# Design review: a nanobody against the sulfurtransferase PspE

This site on PspE, a thiosulfate sulfurtransferase from Flavobacteriales, posed a problem of mixed chemistry. An exposed methionine sat among glycine-rich loops that offered mostly backbone, with charged side chains close by. A binder had to cover the nonpolar surface without leaving polar groups stranded away from water.

Target sequence: MLDTINNLFGFKKTDYADLVKKGAIIIDVRSKGEFAGGHIKGSINIPLDQLQNNLSKLKDKNKSIITCCASGMRSGSAKTMLLNNGYTDVHNGGGWGSLNGKI

Starting nanobody: EVQLVESGGGVVQPGGSLRLSCAASGFIHGMIEDYWYRQAAGIERELIAAIMGDNSPFYVDSVKGRFTISRDNSENTMYLQMNSLRAEDTGLYYCARPKHFHGESSPEAPQASWGQGTLVTVSS

All structures and binding effects described here were model predictions, and experiments might show something different. Residues are numbered sequentially along each chain, not by an antibody scheme. Every mutation was in the binder, and each candidate was built on and compared with the best design so far.

## The CDR3 rim and the CDR2 flank

The read on E108→L was a probable loss in predicted affinity. In CDR3, E108 had formed a salt bridge with target K79, rested against H91 and N92, and hydrogen-bonded to the N92 backbone. Leucine could supply neither polar interaction, which may explain why the variant could not be placed reliably.

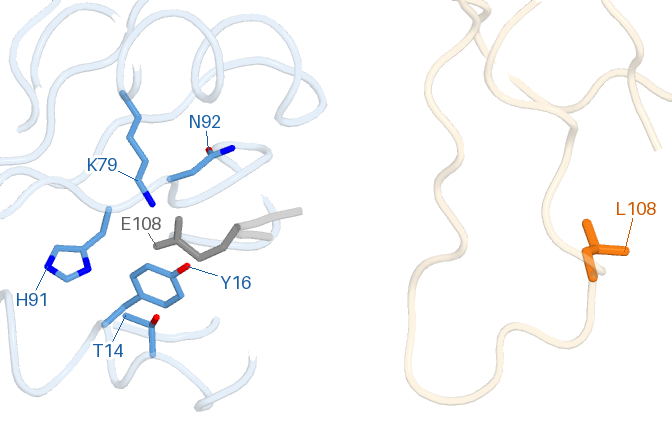
E108→L overlaid on the earlier pose, with the old side chain gray, the new one orange, and target residues including K79, H91 and N92 blue. Throughout, dashed lines are the polar contacts of just the one model drawn; the text follows the consensus of the predictions, so the two can differ.

For F58→L, the computed verdict was a loss. The CDR2 phenylalanine had lain against target L48 and D49. Leucine kept the nonpolar character, so the ring's reach or flat face may have mattered, although there was no dependable structure to check.

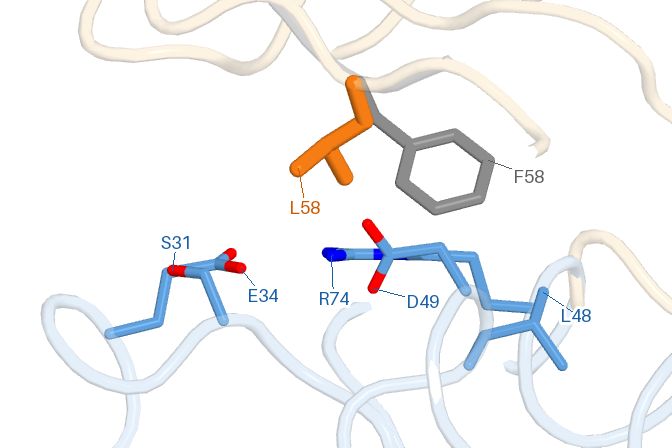
F58→L on the earlier pose, near target L48, D49 and R74.

Under F58→Y/E104→D/E108→L, predicted affinity went down. Tyrosine added a hydroxyl to the ring beside target L48 and D49, and aspartate shortened a CDR3 residue with no steady partner. The binding geometry was unresolved, but E108→L had already hurt alone and could have accounted for the result.

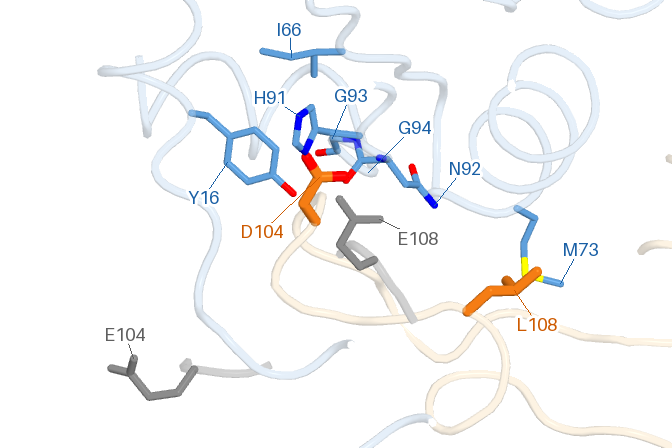
E104→D/E108→L on the earlier pose, with target Y16, H91, N92 and G93.

With M52→K, the binder's engagement was expected to be impaired. M52 in CDR2 had leaned on target R74. Lysine would put a positive charge beside that arginine, so repulsion was a plausible cause, though its actual position remained uncertain.

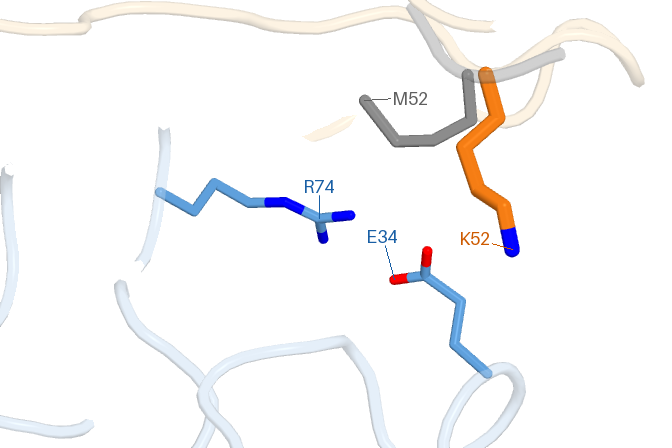
M52→K on the earlier pose, beside target E34 and R74.

On E33→D/P107→I/E108→V, modelled binding went down. E33 in CDR1 had hydrogen-bonded to target S71, while P107 in CDR3 had touched target Y16 and G93 and bonded to N92 through its backbone. The candidate shortened the first, removed the constraining ring of the second and gave up the charge facing target K79. It had no clear pose, and these effects could not be separated.

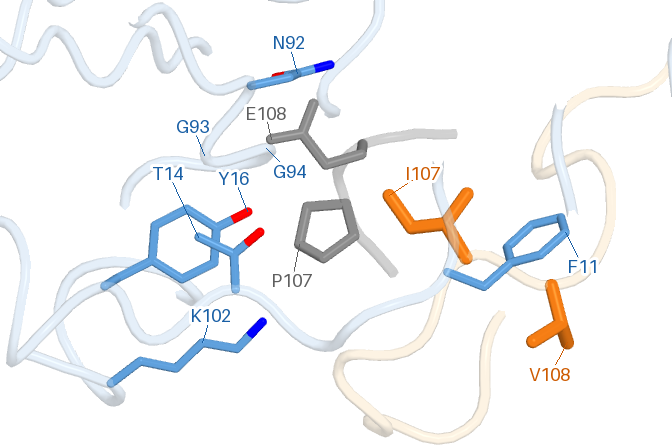
P107→I/E108→V on the earlier pose, near target Y16, N92 and G93.

For F58→H/E108→Q/A112→M, predicted binding deteriorated relative to the best design so far. Histidine offered target L48 a more polar ring, glutamine could not form the salt bridge to target K79, and methionine added bulk where A112 in CDR3 had met target M73. Any of these might have contributed, and no trustworthy complex emerged to distinguish them.

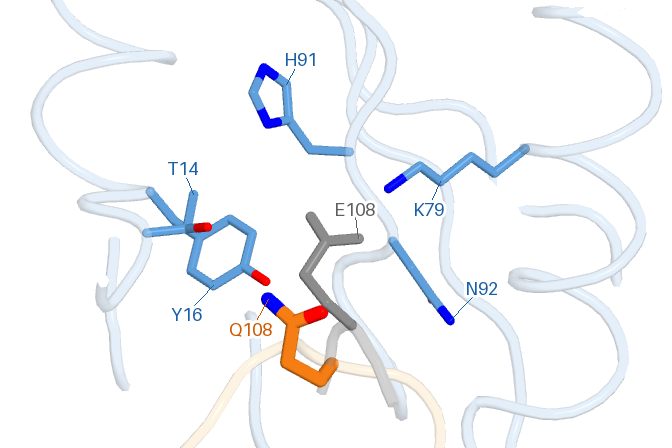
E108→Q on the earlier pose, with target K79, H91 and N92.

## Around target S71 and M73

Y35→F/P98→L/E108→S read as a probable drop in computed affinity. Y35 in CDR1 and P98 in CDR3 had both contacted target S71 and M73. Phenylalanine lacked the hydroxyl that bonded to S71, leucine needed more room than proline, and serine removed the charge at 108. The new contacts could not be determined.

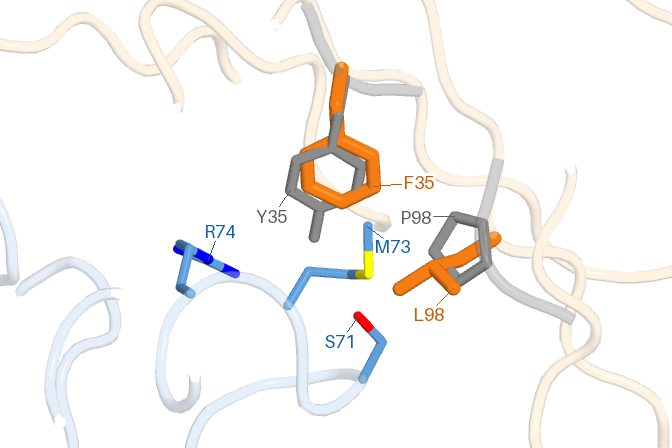
Y35→F/P98→L on the earlier pose, beside target S71, M73 and R74.

The predicted verdict on A96→K/P98→F/P107→E was a loss. A96, at the base of CDR3, had only grazed target M73. A lysine there and a phenylalanine at 98 may have crowded that methionine, while glutamate replaced the proline against target Y16 and G93. The pose was uncertain, and the combination said little about glutamate at 107 by itself.

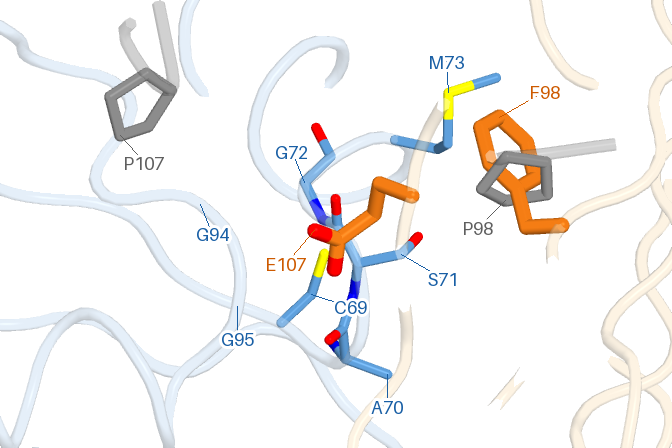
P98→F/P107→E on the earlier pose, near target S71, G72, M73 and G94.

Under E33→D/E108→N/P110→D, modelled affinity fell. P110 in CDR3 had sat against target G72, where a carboxylate might lose water without gaining a partner. The other mutations shortened the side chains that had reached target S71 and K79, also neutralizing the latter contact's acid. No settled arrangement was available to test these explanations.

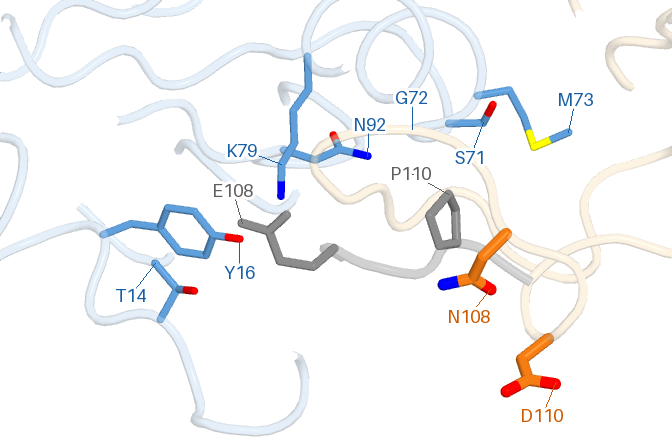
E108→N/P110→D on the earlier pose, with target G72, M73, K79 and N92.

Once the binder took on E33→N/Y35→H/S106→N, its engagement was predicted to suffer. Both hydrogen-bond partners of target S71 changed together, along with a CDR3 serine that had brushed target G10. The replacements could still form hydrogen bonds, but perhaps not at the required distances, and their placement stayed in doubt.

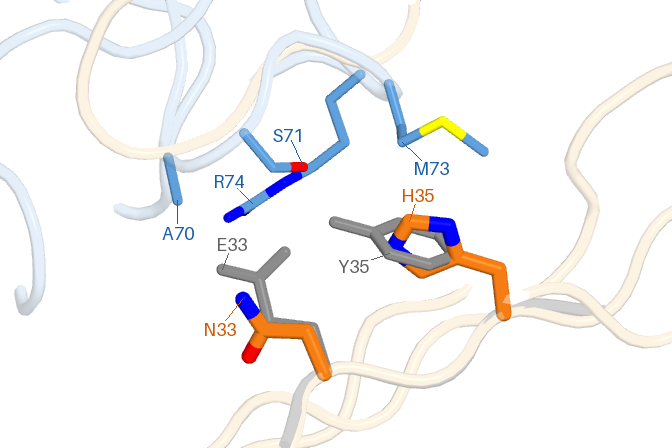
E33→N/Y35→H on the earlier pose, near target S71, M73 and R74.

With E33→D/E108→L/P110→D, computed binding declined. The same contacts with target S71, K79 and G72 were at stake as in the earlier version with asparagine at 108, and again no reliable pose resulted. Leucine at 108 was already unfavorable alone, so the cost of the two aspartates remained unknown.

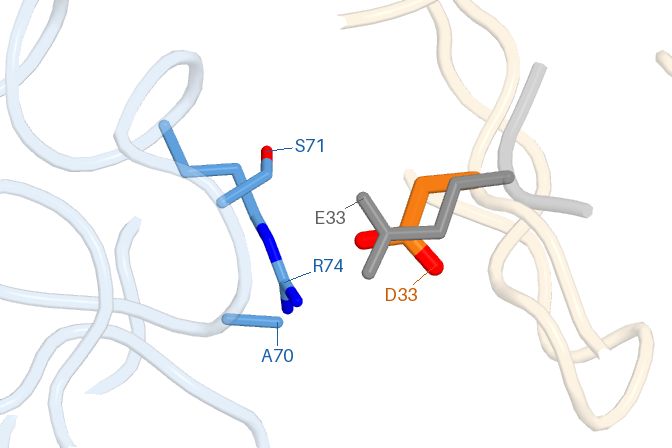
E33→D with target A70, S71 and R74.

For D34→M/P98→F/E108→L, modelled binding deteriorated against the best design so far. Binder D34 in CDR1 had made no lasting target contact. The other mutations put a large ring where proline had met target S71 and M73 and removed the salt bridge to K79, making them likelier causes, though the complex was poorly defined. The starting design remained the best so far.

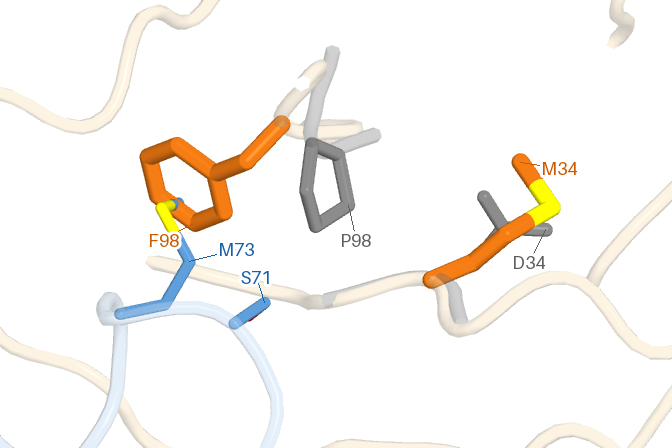
D34→M/P98→F on the earlier pose, beside target S71 and M73.

## The CDR3 loop and its surroundings

The read on P107→D was a probable gain in predicted affinity. Proline's packing against target Y16 and G93 and its backbone bond to N92 gave way to different contacts. Aspartate lay against target T14, hydrogen-bonded to it, and made a backbone hydrogen bond to Y16. A short polar side chain on a freer backbone seemed to suit this stretch of the target, and the mutation was carried forward.

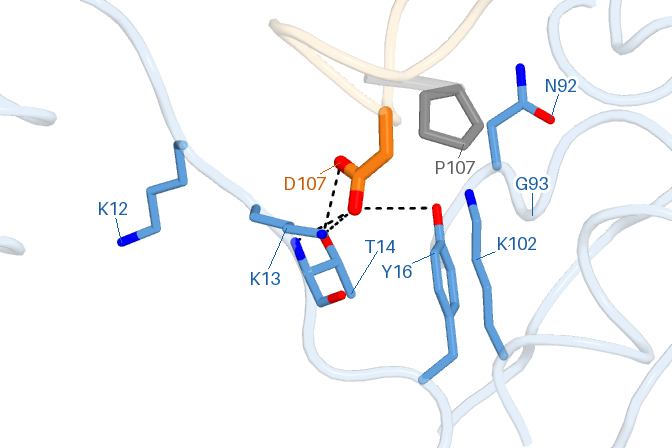
P107→D with target T14, Y16, N92 and G93.

For P98→Y, the computed verdict was a large loss. The compact proline had fitted against target S71 and M73, whereas the tyrosine variant found no convincing placement. Crowding or a change in loop shape could have been responsible. Either would fit the earlier losses that included leucine or phenylalanine here.

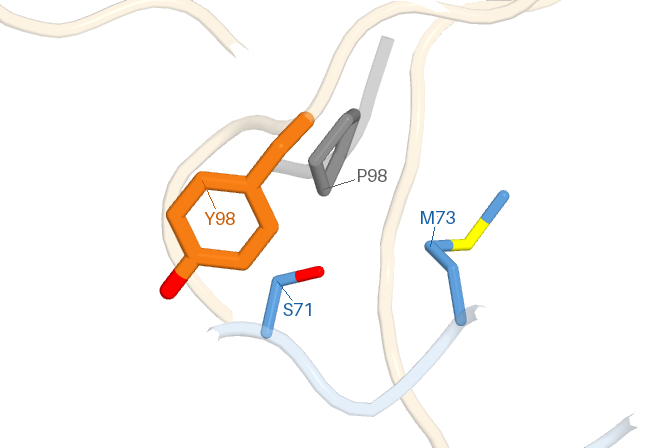
P98→Y on the earlier pose, beside target S71 and M73.

Under D107→I, predicted affinity went down. Isoleucine found a nonpolar contact with target F11 but gave up the hydrogen bonds to T14 and Y16. The new packing apparently did not repay that cost, and aspartate was retained.

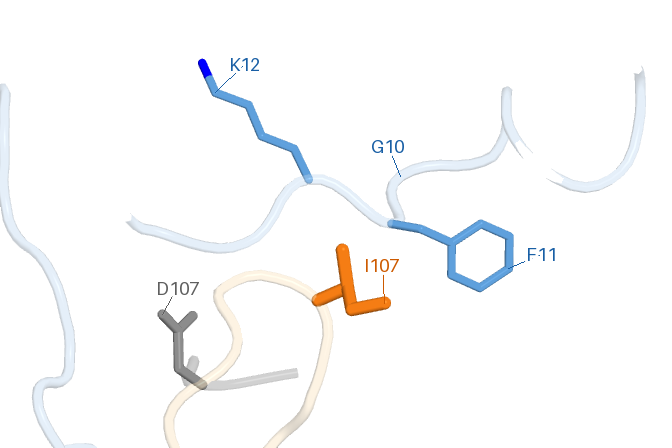
D107→I with the old binder laid onto the new pose, near target G10, F11 and K12.

With S105→W/D107→L/P110→N, engagement was expected to be severely impaired. Tryptophan replaced a serine that had only skimmed target K12, leucine removed the side-chain bond to target T14, and asparagine replaced the proline against target G72 and M73. The change at 107 resembled the isoleucine case, but without a credible pose the contacts could not explain the larger drop.

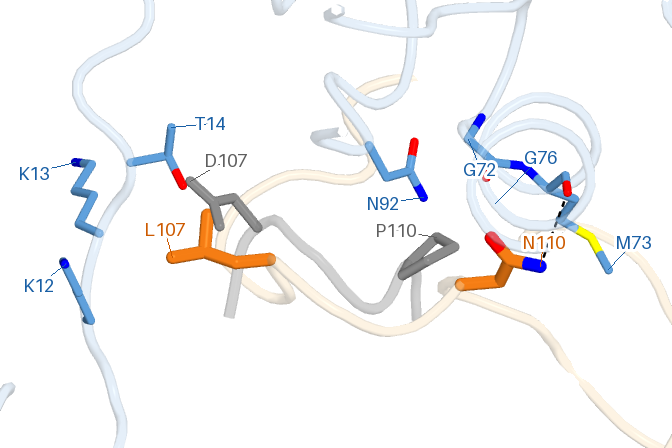
D107→L/P110→N with target K12, T14, G72 and M73.

On M52→L/G103→Q/S105→R, predicted binding went up sharply. Leucine preserved the CDR2 contact with target R74 without adding charge. Where G103 had lacked a steady partner, glutamine rested on target N92 and G93 and made a backbone hydrogen bond to target K102. R105 lay along target G10 and K12, extending the serine's faint contact, while binder D107 lost its hydrogen bond to target T14. Broader CDR3 coverage plausibly outweighed that loss, but no single mutation could be credited. All three were kept.

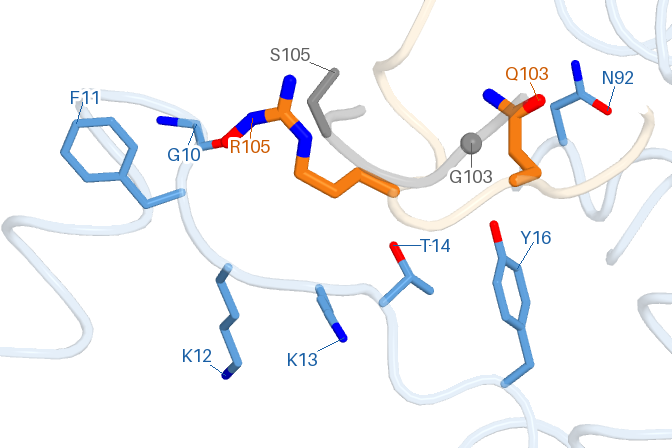
G103→Q/S105→R with the old binder laid onto the new pose, near target G10, K12, T14 and N92.

## The interface as a whole

The best design overall carried M52→L/G103→Q/S105→R/P107→D and was predicted to bind far better than the start, with moderate confidence in its modelled interface.

Final sequence: EVQLVESGGGVVQPGGSLRLSCAASGFIHGMIEDYWYRQAAGIERELIAAILGDNSPFYVDSVKGRFTISRDNSENTMYLQMNSLRAEDTGLYYCARPKHFHQERSDEAPQASWGQGTLVTVSS

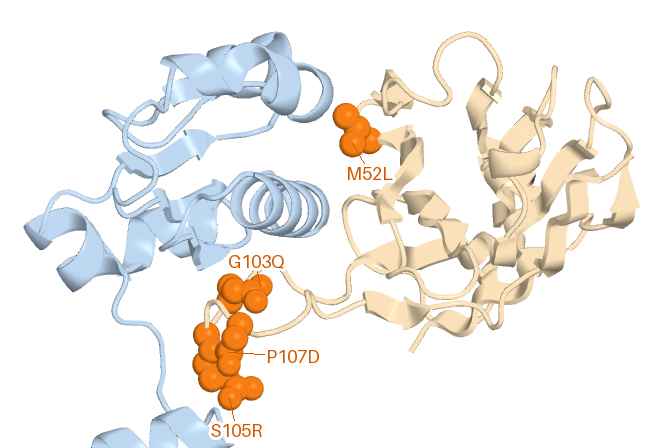
The final complex, with the target pale blue, the binder pale orange and the side chains that differ from the start as orange spheres.

The predictions favored a close, largely nonpolar enclosure for target M73, built from the binder's aromatic Y35, Y37 and W114 and its compact P98, P110 and A112. Proline at 98 had the strongest individual support. Beside this core, binder E33 hydrogen-bonded to target S71 and paired with R74, despite lying near the like charge of target E34. Binder L47 and L52 gave R74 uncharged packing surfaces, the F58 ring covered target L48 and D49, and binder K64 formed a salt bridge with D49.

Along CDR3, the predictions favored polar residues that could both pack and hydrogen-bond, with aspartate at 107 and, as part of a set, glutamine at 103 and arginine at 105. Unchanged neighbors carried much of the final interface: F101 bonded to the target G95 backbone, H102 to target S98, E104 to target K13 and T14, and S106 to target T14, K79 and H91. Neither D107 nor E108 was among the final contacts, so the preference for acids there was established only in earlier arrangements of the loop.

The single changes that the predictions disfavored were tyrosine at 98, lysine at 52, isoleucine at 107, and leucine at 58 or 108. In chemical terms, they argued against adding bulk beside target M73, placing positive charge against R74, giving up the aromatic face over L48, and trading CDR3's polar contacts for hydrophobic ones.